Designing a nanobody against UPF0235 protein PHYC_00825

How do you grip a surface that offers so few polar side chains? This site on UPF0235 protein PHYC_00825, from Phycisphaerae, consists of two helices, adjoining loops and a strand edge. It is rich in glycine, alanine and aliphatic residues, so a binder must make the most of shallow nonpolar surfaces and exposed backbone. All structures and binding effects here come from scoring computer-generated interfaces, and none is measured.

The target sequence is: MRVKIEEEAKSRGSPPACRLSVKVVPGSRKSQIVGVLGDRLKIKVAAPPEDGRANRAMCELLAGALGISSRGVSVIAGLTHPEKTVRVEGLTGPQVRTRLGV

The starting nanobody is: QVQLQESGGGLVQPGGSLRLSCAASGDTSNILSVGWYRQAPGHQRELVAVKNIYILTLYTESVKGRFTISRDNARKMVYLQMNSLKPEDTAVYYCNALRVTYRGGYRIGTDYWGQGTQVTVSS

The predicted pose of the binder on its target:
């Protein structure tokens, strides 16, 4: 099963955007993308649970791996749940797959 | 601009080994990620292996334990060691690199691809 990535419907002239399904594992000693779990990208974060810092750390990690700025990566669902949906601006679904190896 | 050139493909019997090489030239600064992909006739290009500092080194399931990606930054080389080859590994293998640059304060990644090298595993 492949990681679920859904492209957003295009508006004329707007950059591409897509939505990535992830599973966050808290309490790690370092933050790292570690593989696939079902249709979700499995991500370890070092940040403790809660106050938005874990979500920001995850978004920074993803932006780093994708080669884009962190302002282009945001959590849009599952803010307090390990299973989250992340919006990625500026890349197509195939570009995200290539850069993350999924 | 980055240019990638693969070599080391060929014809091999099942169970055999090959080592693919990818030479990078041009402006090779700030290469964030390197990888190997393959494409069999009638199939989409698929991941074989990727090496990125933010990601635990990833291999597609069918090659785990048999293939190893490595990178020599001093020689500007990427390698794929392929052991215990099977007919299902027959494909064109492509080297990929992701280079990051900055334009007007934006971080921009650009993907570069080689032209491919044929690997054929005949039964």
């Amino acid at each position: 099963m492949r990681v679920k990535i859904e492209e957003e419907a295009k508006s004329r002239g707007s950059p591409p955007a897509c939505r990535l399904s992830v599973k966050v594992v808290p309490g790690s000693r370092k933050s790292q993308i570690v593989g696939v779990l079902g249709d979700r990208l499995k991500i370890k974060v070092a940040a403790p649970p809660e106050d938005g810092r874990a979500n920001r750390a995850m978004c920074e990690l993803l932006a780093g791996a994708l080669g884009i700025s962190s302002r282009g990566v945001s959590v849009i669902a599952g803010l307090t749940h390990p299973e989250k949906t992340v919006r990625v601006e500026g890349l197509t679904g195939p570009q995200v797959r290539t850069r993350l190896g999924v | 601009q980055v240019q990638l050139q693969e070599s080391g493909g060929g014809l091999v019997q099942p169970g055999g080994s090959l080592r693919l090489s990818c030479a990078a030239s041009g402006d090779t600064s700030n290469i964030l990620s390197v990888g190997w992909y393959r494409q069999a006739p009638g199939h989409q290009r698929e991941l074989v292996a990727v090496k990125n500092i933010y990601i635990l080194t990833l291999y597609t399931e069918s090659v785990k334990g048999r293939f190893t990606i490595s990178r020599d930054n001093a020689r500007k080389m990427v390698y794929l060691q392929m052991n215990s080859l099977k007919p299902e590994d027959t494909a064109v293998y492509y080297c990929n690199a992701l280079r990051v640059t900055y334009r007007g304060g934006y971080r921009i990644g650009t993907d570069y691809w080689g032209q491919g090298t044929q690997v054929t595993v005949s039964s």

Numbering runs sequentially along each chain rather than following an antibody scheme, and residues belong to the binder unless marked as the target's. Each design is made from, and compared with, the best one so far, called the parent.

We begin with Y54→W in CDR2. The tyrosine lies against target L61, G64 and A65, while its backbone hydrogen-bonds to that of target I33. The change is predicted to be very harmful. The model cannot place this binder reliably, perhaps because the larger indole does not fit against the helix while the backbone stays paired with the strand. Y54 stays.

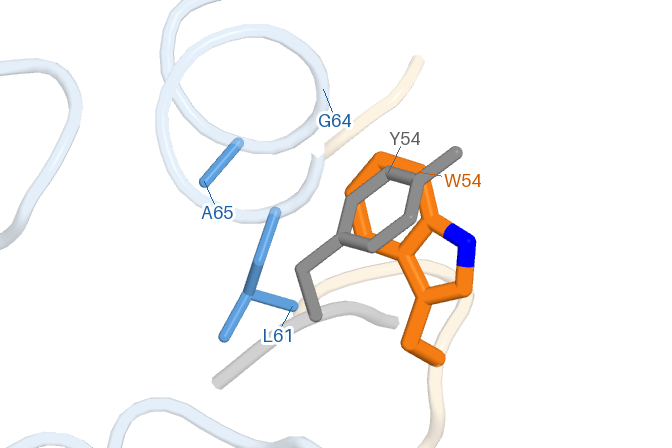
Y54→W, laid onto the parent's pose near target L61, G64 and A65, with the old side chain gray, the new one orange and target residues blue. In every panel, a dashed line is a polar contact in that particular model; the text goes by what most predictions agree on, which may be fewer bonds.

Two positions along comes L56→A, where the leucine's contact is a backbone hydrogen bond with target I33. This design is superior by the score and becomes the parent. Alanine keeps the bond and also touches target Q32. A contact made by the main chain needs no long side chain, and a methyl group probably sits more easily beside the strand.

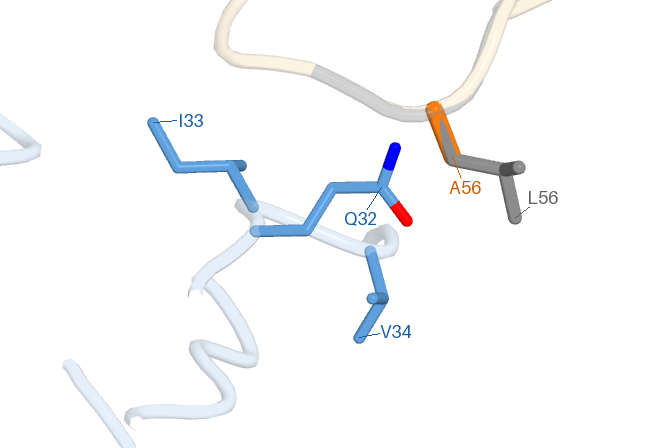
L56→A beside target Q32, I33 and V34.

In CDR3, R107→G removes a side chain that lies along target G64, G67 and I68. The arginine hydrogen-bonds to the backbone of target A63, G64 and I68, and its own backbone bonds to target S69. The result is far inferior by the score, and no dependable complex emerges. Carbonyls at the end of a helix suit a positive hydrogen-bond donor, so glycine probably removes an anchor while also loosening the loop.

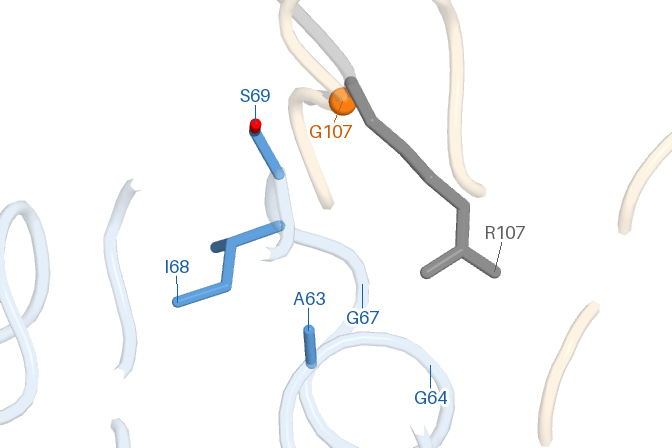
R107→G near target A63, G64, G67, I68 and S69.

R107→M replaces the same arginine, with its hydrogen bonds around the helix end, by a long uncharged chain. This is predicted to be harmful, though less so than glycine. Methionine still rests against target G67 and I68, but the hydrogen bonds are gone. Together the two designs suggest that arginine's nonpolar stem and polar tip both contribute, and the parent keeps it.

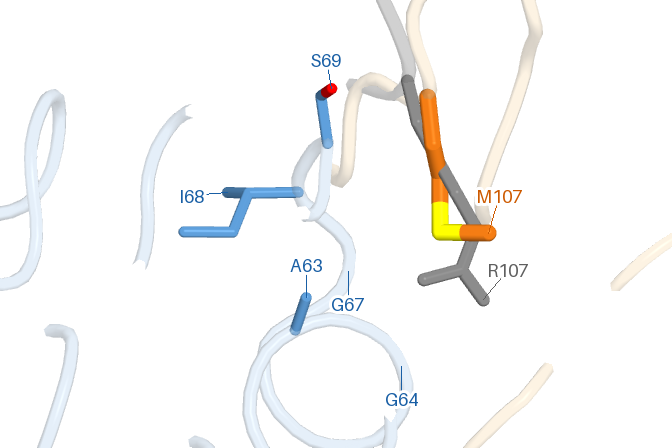
R107→M near target A63, G64, G67, I68 and S69.

N52→D/G109→D introduces two acids. N52, in CDR2, hydrogen-bonds to the backbone of target A65, while G109, in CDR3, uses its main chain to bond with the target's G67 backbone and with target R99. The pair is predicted to be very harmful and is dropped. The model finds no convincing arrangement. Aspartate cannot donate to a carbonyl as asparagine can, and any side chain at 109 may crowd the target, but the two effects cannot be separated here.

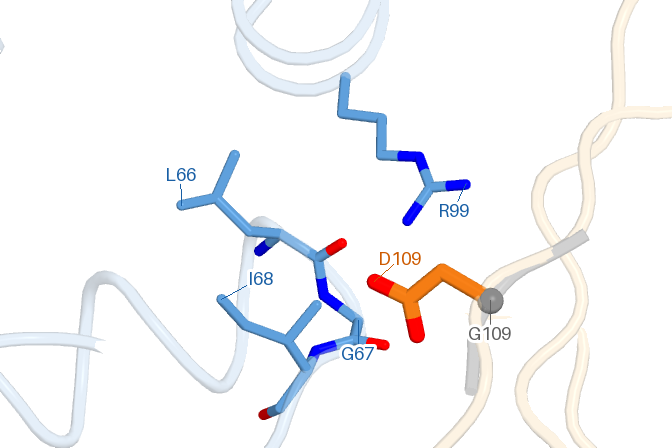
G109→D, laid onto the parent's pose near target L66, G67, I68 and R99.

Back in CDR2, I55→K alters a residue nestled among target I33, A65 and L100. By the score, this design is far inferior. Its position on the target becomes uncertain, plausibly because lysine brings a charge into a nonpolar patch that cannot make up for the water it must shed. The parent is unchanged.

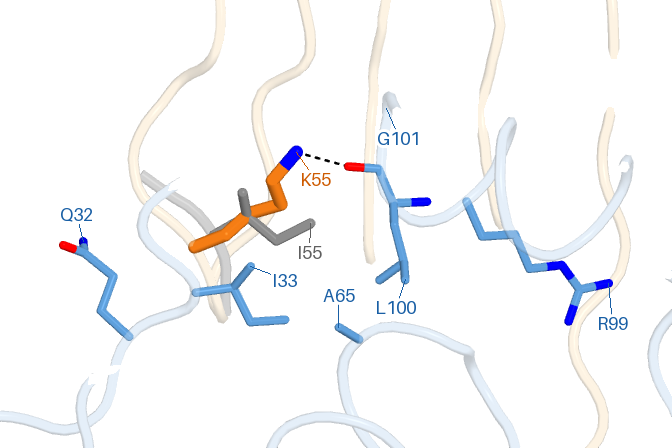
I55→K near target I33, A65 and L100.

I55→V/Y106→R shortens that isoleucine, in contact with target I33, A65 and L100, and replaces a CDR3 tyrosine that leans on target R71. The combination is predicted to be helpful, and both changes are carried forward. Valine retains only the contact with target I33, but N52 gains a hydrogen bond to the target's R99 backbone and A56 now touches target V34. The smaller residue may let CDR2 settle closer. R106 puts a positive charge near target R71, which would normally be unfavorable, and neither change can be credited alone.

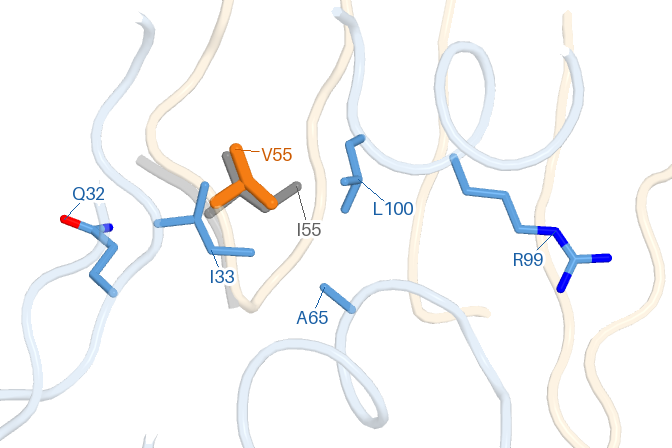
I55→V near target I33, A65, R99 and L100.

L58→T changes a CDR2 leucine that rests against target G101, near the end of that chain. This design is far superior by the score and takes over as parent. Threonine only grazes target L100 and G101, so added contact does not explain the gain. Possibly leucine is too bulky here, and a small polar residue better suits the rim of the interface.

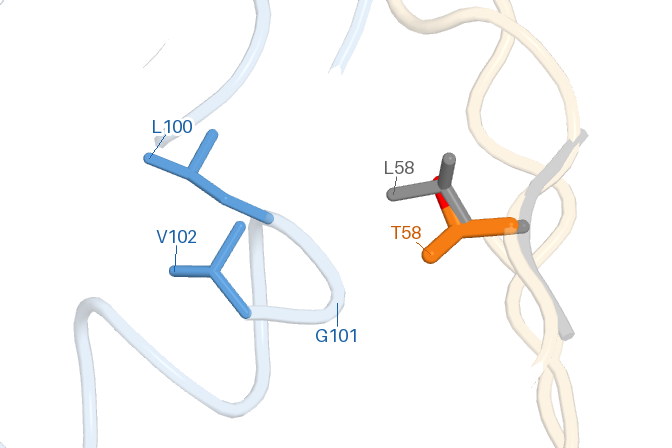
L58→T beside target L100, G101 and V102.

T58→Y/T110→E replaces two threonines in light contact, the first with target L100 and G101 and the second, in CDR3, with target R99. The pair is predicted to be harmful, so both threonines stay. Tyrosine reaches target G101, while glutamate finds no lasting partner. Framework Y37 loses its hydrogen bond to the target's T98 backbone, and L47 and V50 lose touch with target G101. The ring may be displacing these neighbors, although glutamate could share the blame.

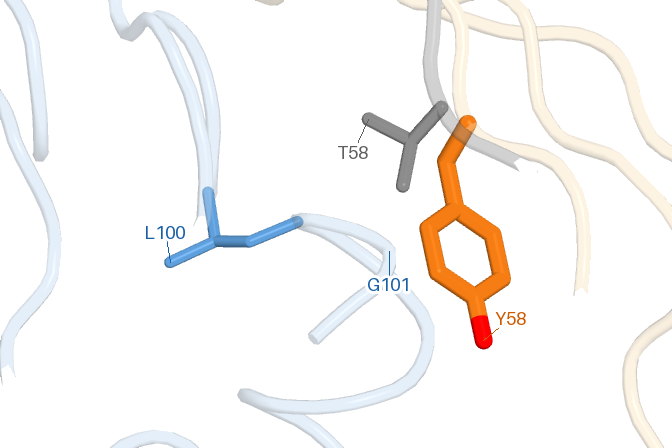
T58→Y beside target L100 and G101.

V50→P acts at the start of CDR2, where valine touches target G101. The score rates this design far inferior, and it is set aside. Proline makes no consistent contact with the target. It also lacks a backbone NH, so it may disturb the nanobody strand that leads into the loop.

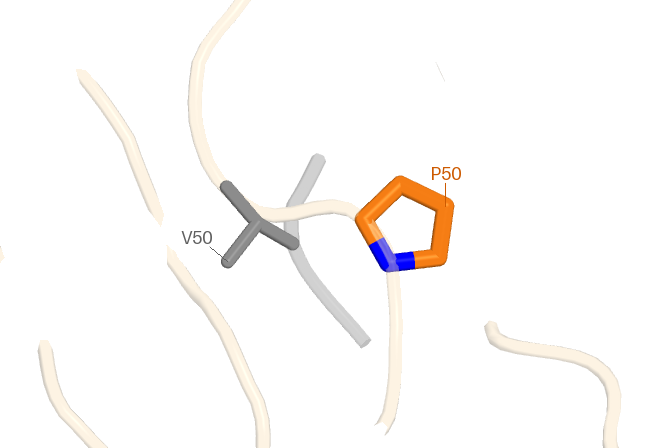
V50→P, with the parent laid onto the new pose and no target residue close enough to be drawn.

G109→W puts a large ring on the glycine whose main chain bonds to the target's G67 backbone and to target R99. The prediction is that this is very harmful, and the model yields no trustworthy complex. The likely reason is that such a close backbone approach leaves no room for a side chain, which would also fit the earlier design containing D109. Glycine remains.

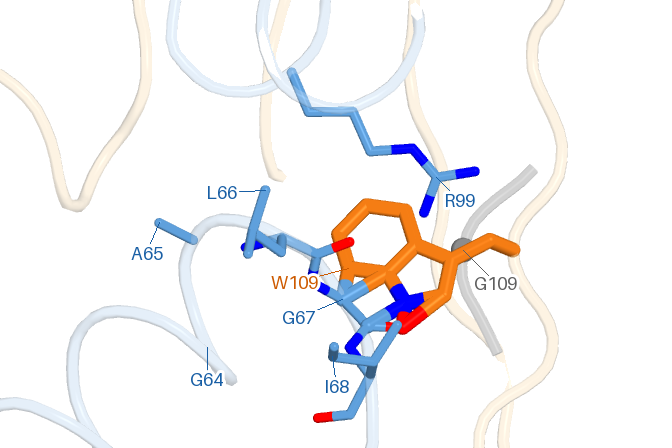
G109→W near target A65, L66, G67, I68 and R99.

In CDR1, L32→I moves the branch point of a side chain touching target A65. The change is predicted to be helpful and joins the parent. Isoleucine touches the same alanine. R107 rearranges, trading its bond to the target's G64 backbone for one to that of I68 and pairing backbone to backbone with target S69. The contacts give no clear reason for the gain, though isoleucine may fit the helix surface better.

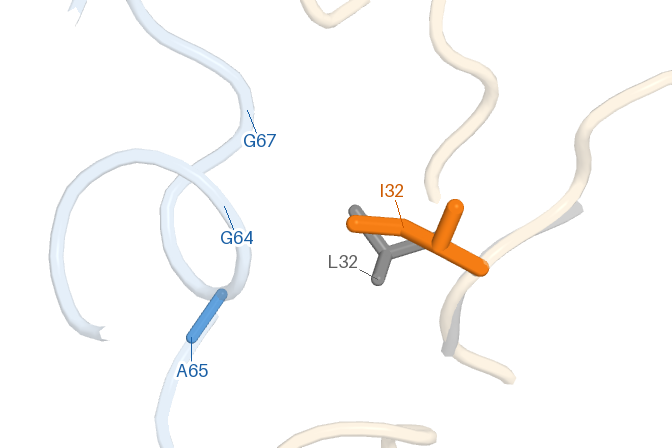
L32→I beside target G64, A65 and G67.

T110→W enlarges the CDR3 threonine that brushes target R99. It is predicted to be harmless, with no real gain, so T110 stays. Tryptophan also does no more than brush that arginine. This side chain probably points away from the interface, which would explain why the ring tolerated so poorly at 109 is accepted one position along.

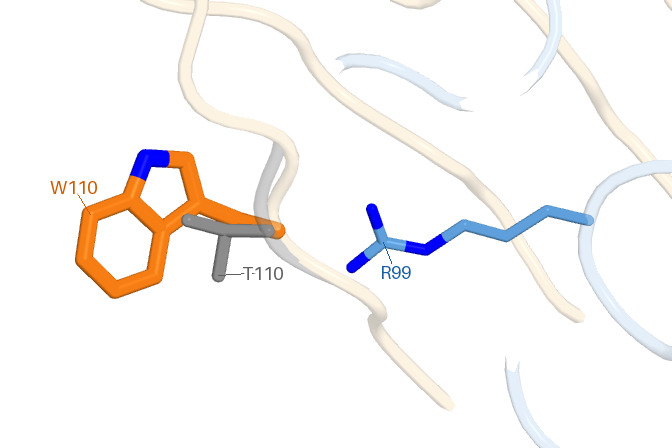
T110→W near target R99.

D111→N removes the charge from a CDR3 aspartate that lies against target R99 and forms a salt bridge with it. The design is level with the parent by the score and is not adopted. Asparagine hydrogen-bonds to the same arginine, suggesting that a short polar partner is enough. R107 also returns to its previous bonding pattern at no apparent cost, so its rearrangement is a doubtful explanation for the benefit of I32.

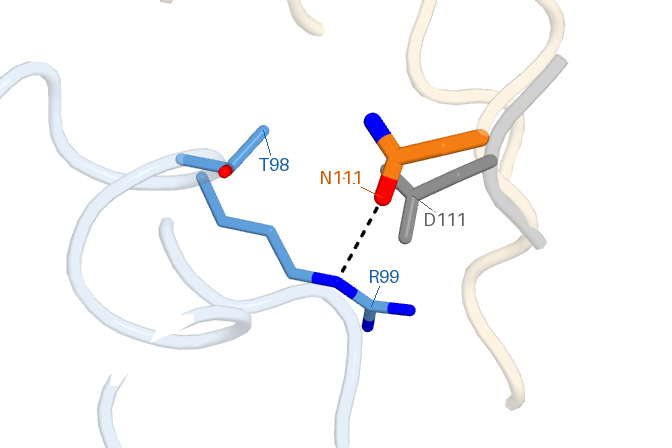
D111→N beside target T98 and R99.

A56→S adds a hydroxyl to the alanine that touches target V34 and pairs with the backbone of target I33. This is predicted to be harmless but no improvement, and alanine is retained. Serine preserves both contacts, while R107 again slips into its earlier pattern. Since both small residues do well where leucine does less well, size seems to matter more than polarity.

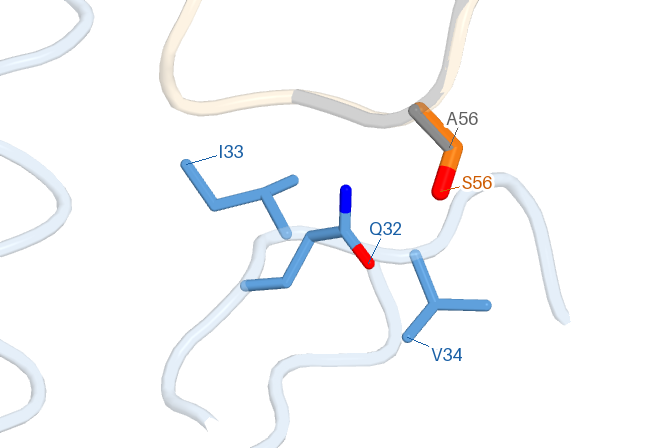
A56→S beside target Q32, I33 and V34.

L98→I/V100→A changes two CDR3 residues, a leucine lying against target R99 and a valine just reaching target G67. The design is inferior by the score and goes no further. Both replacements keep those contacts, and R107 shifts as it does in the harmless designs, so the contacts do not account for the loss. Altered branching or reduced bulk might weaken support for the loop, but either change could be responsible.

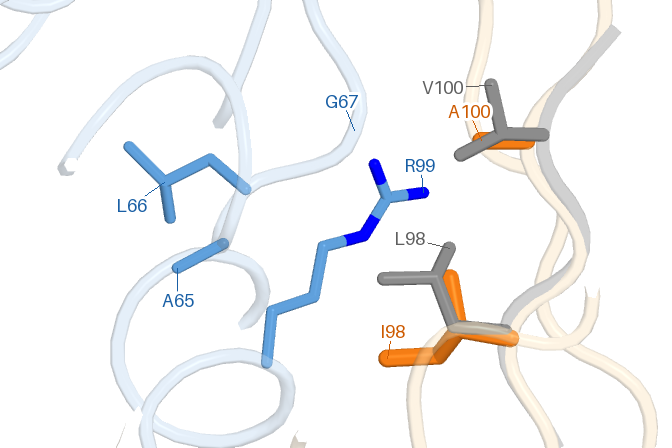
L98→I/V100→A near target A65, L66, G67 and R99.

L98→Y/D111→E enlarges two residues that lie against target R99, the second also forming a salt bridge with it. The pair is predicted to be very harmful and is rejected. Tyrosine contacts target L66, G67 and R99, hydrogen-bonding to R99 and to the L66 backbone. Glutamate, however, only skims target T98 and R99, and the salt bridge disappears. R107 loses its backbone pairing with target S69, and framework W113 leaves target T98. The added bulk may distort CDR3, so new contacts at one position come at the expense of others.

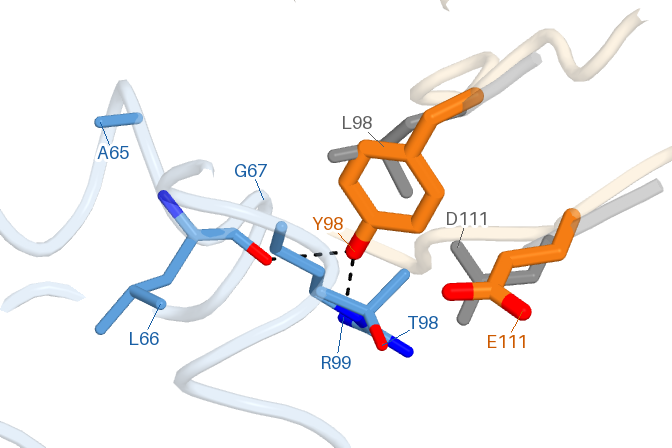
L98→Y/D111→E near target L66, G67, T98 and R99.

The best design overall carries L32→I/I55→V/L56→A/L58→T/Y106→R. It is far superior to the start by the score, and its interface is modelled with confidence.

Its sequence is: QVQLQESGGGLVQPGGSLRLSCAASGDTSNIISVGWYRQAPGHQRELVAVKNIYVATTYTESVKGRFTISRDNARKMVYLQMNSLKPEDTAVYYCNALRVTYRGGRRIGTDYWGQGTQVTVSS

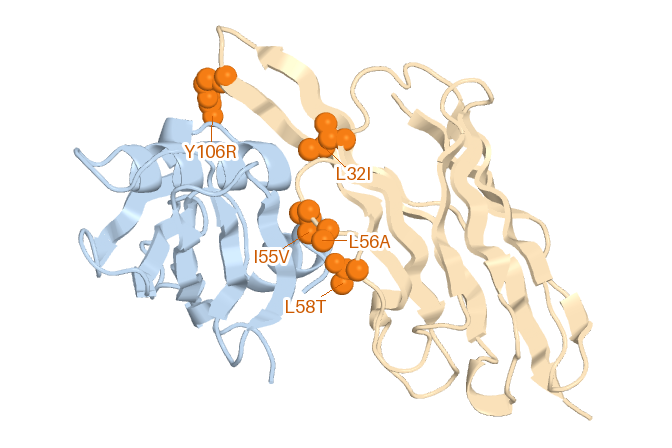
The final complex, with the target pale blue, the binder pale orange and side chains that differ from the start shown as orange spheres.

The predictions favor a binder that reaches this target's backbone closely. In CDR2, Y54 and A56 pair with target I33, and N52 bonds to the backbone of target A65 and R99. Tyrosine is preferred to tryptophan at 54, with a compact nonpolar residue at 55, alanine or serine at 56 and threonine at 58. In CDR3, the predictions favor glycine at 109 and arginine at 107, which bonds around the helix end and, in the best design, forms a salt bridge with target E60. Target R99 is well served by leucine at 98 and aspartate or asparagine at 111. I32 covers target A65, Y37 and W113 meet target T98, and L47 and V50 meet target G101.

The changes to avoid, on these predictions, are lysine at 55, proline at 50, bulk at 109 and loss of the arginine at 107. Larger residues at 56 and 58 also look unfavorable, as do the paired acids at 52 and 109 and the paired replacements involving 98. Here the modelled gains come mostly with smaller or reshaped side chains that leave the backbone hydrogen bonds in place.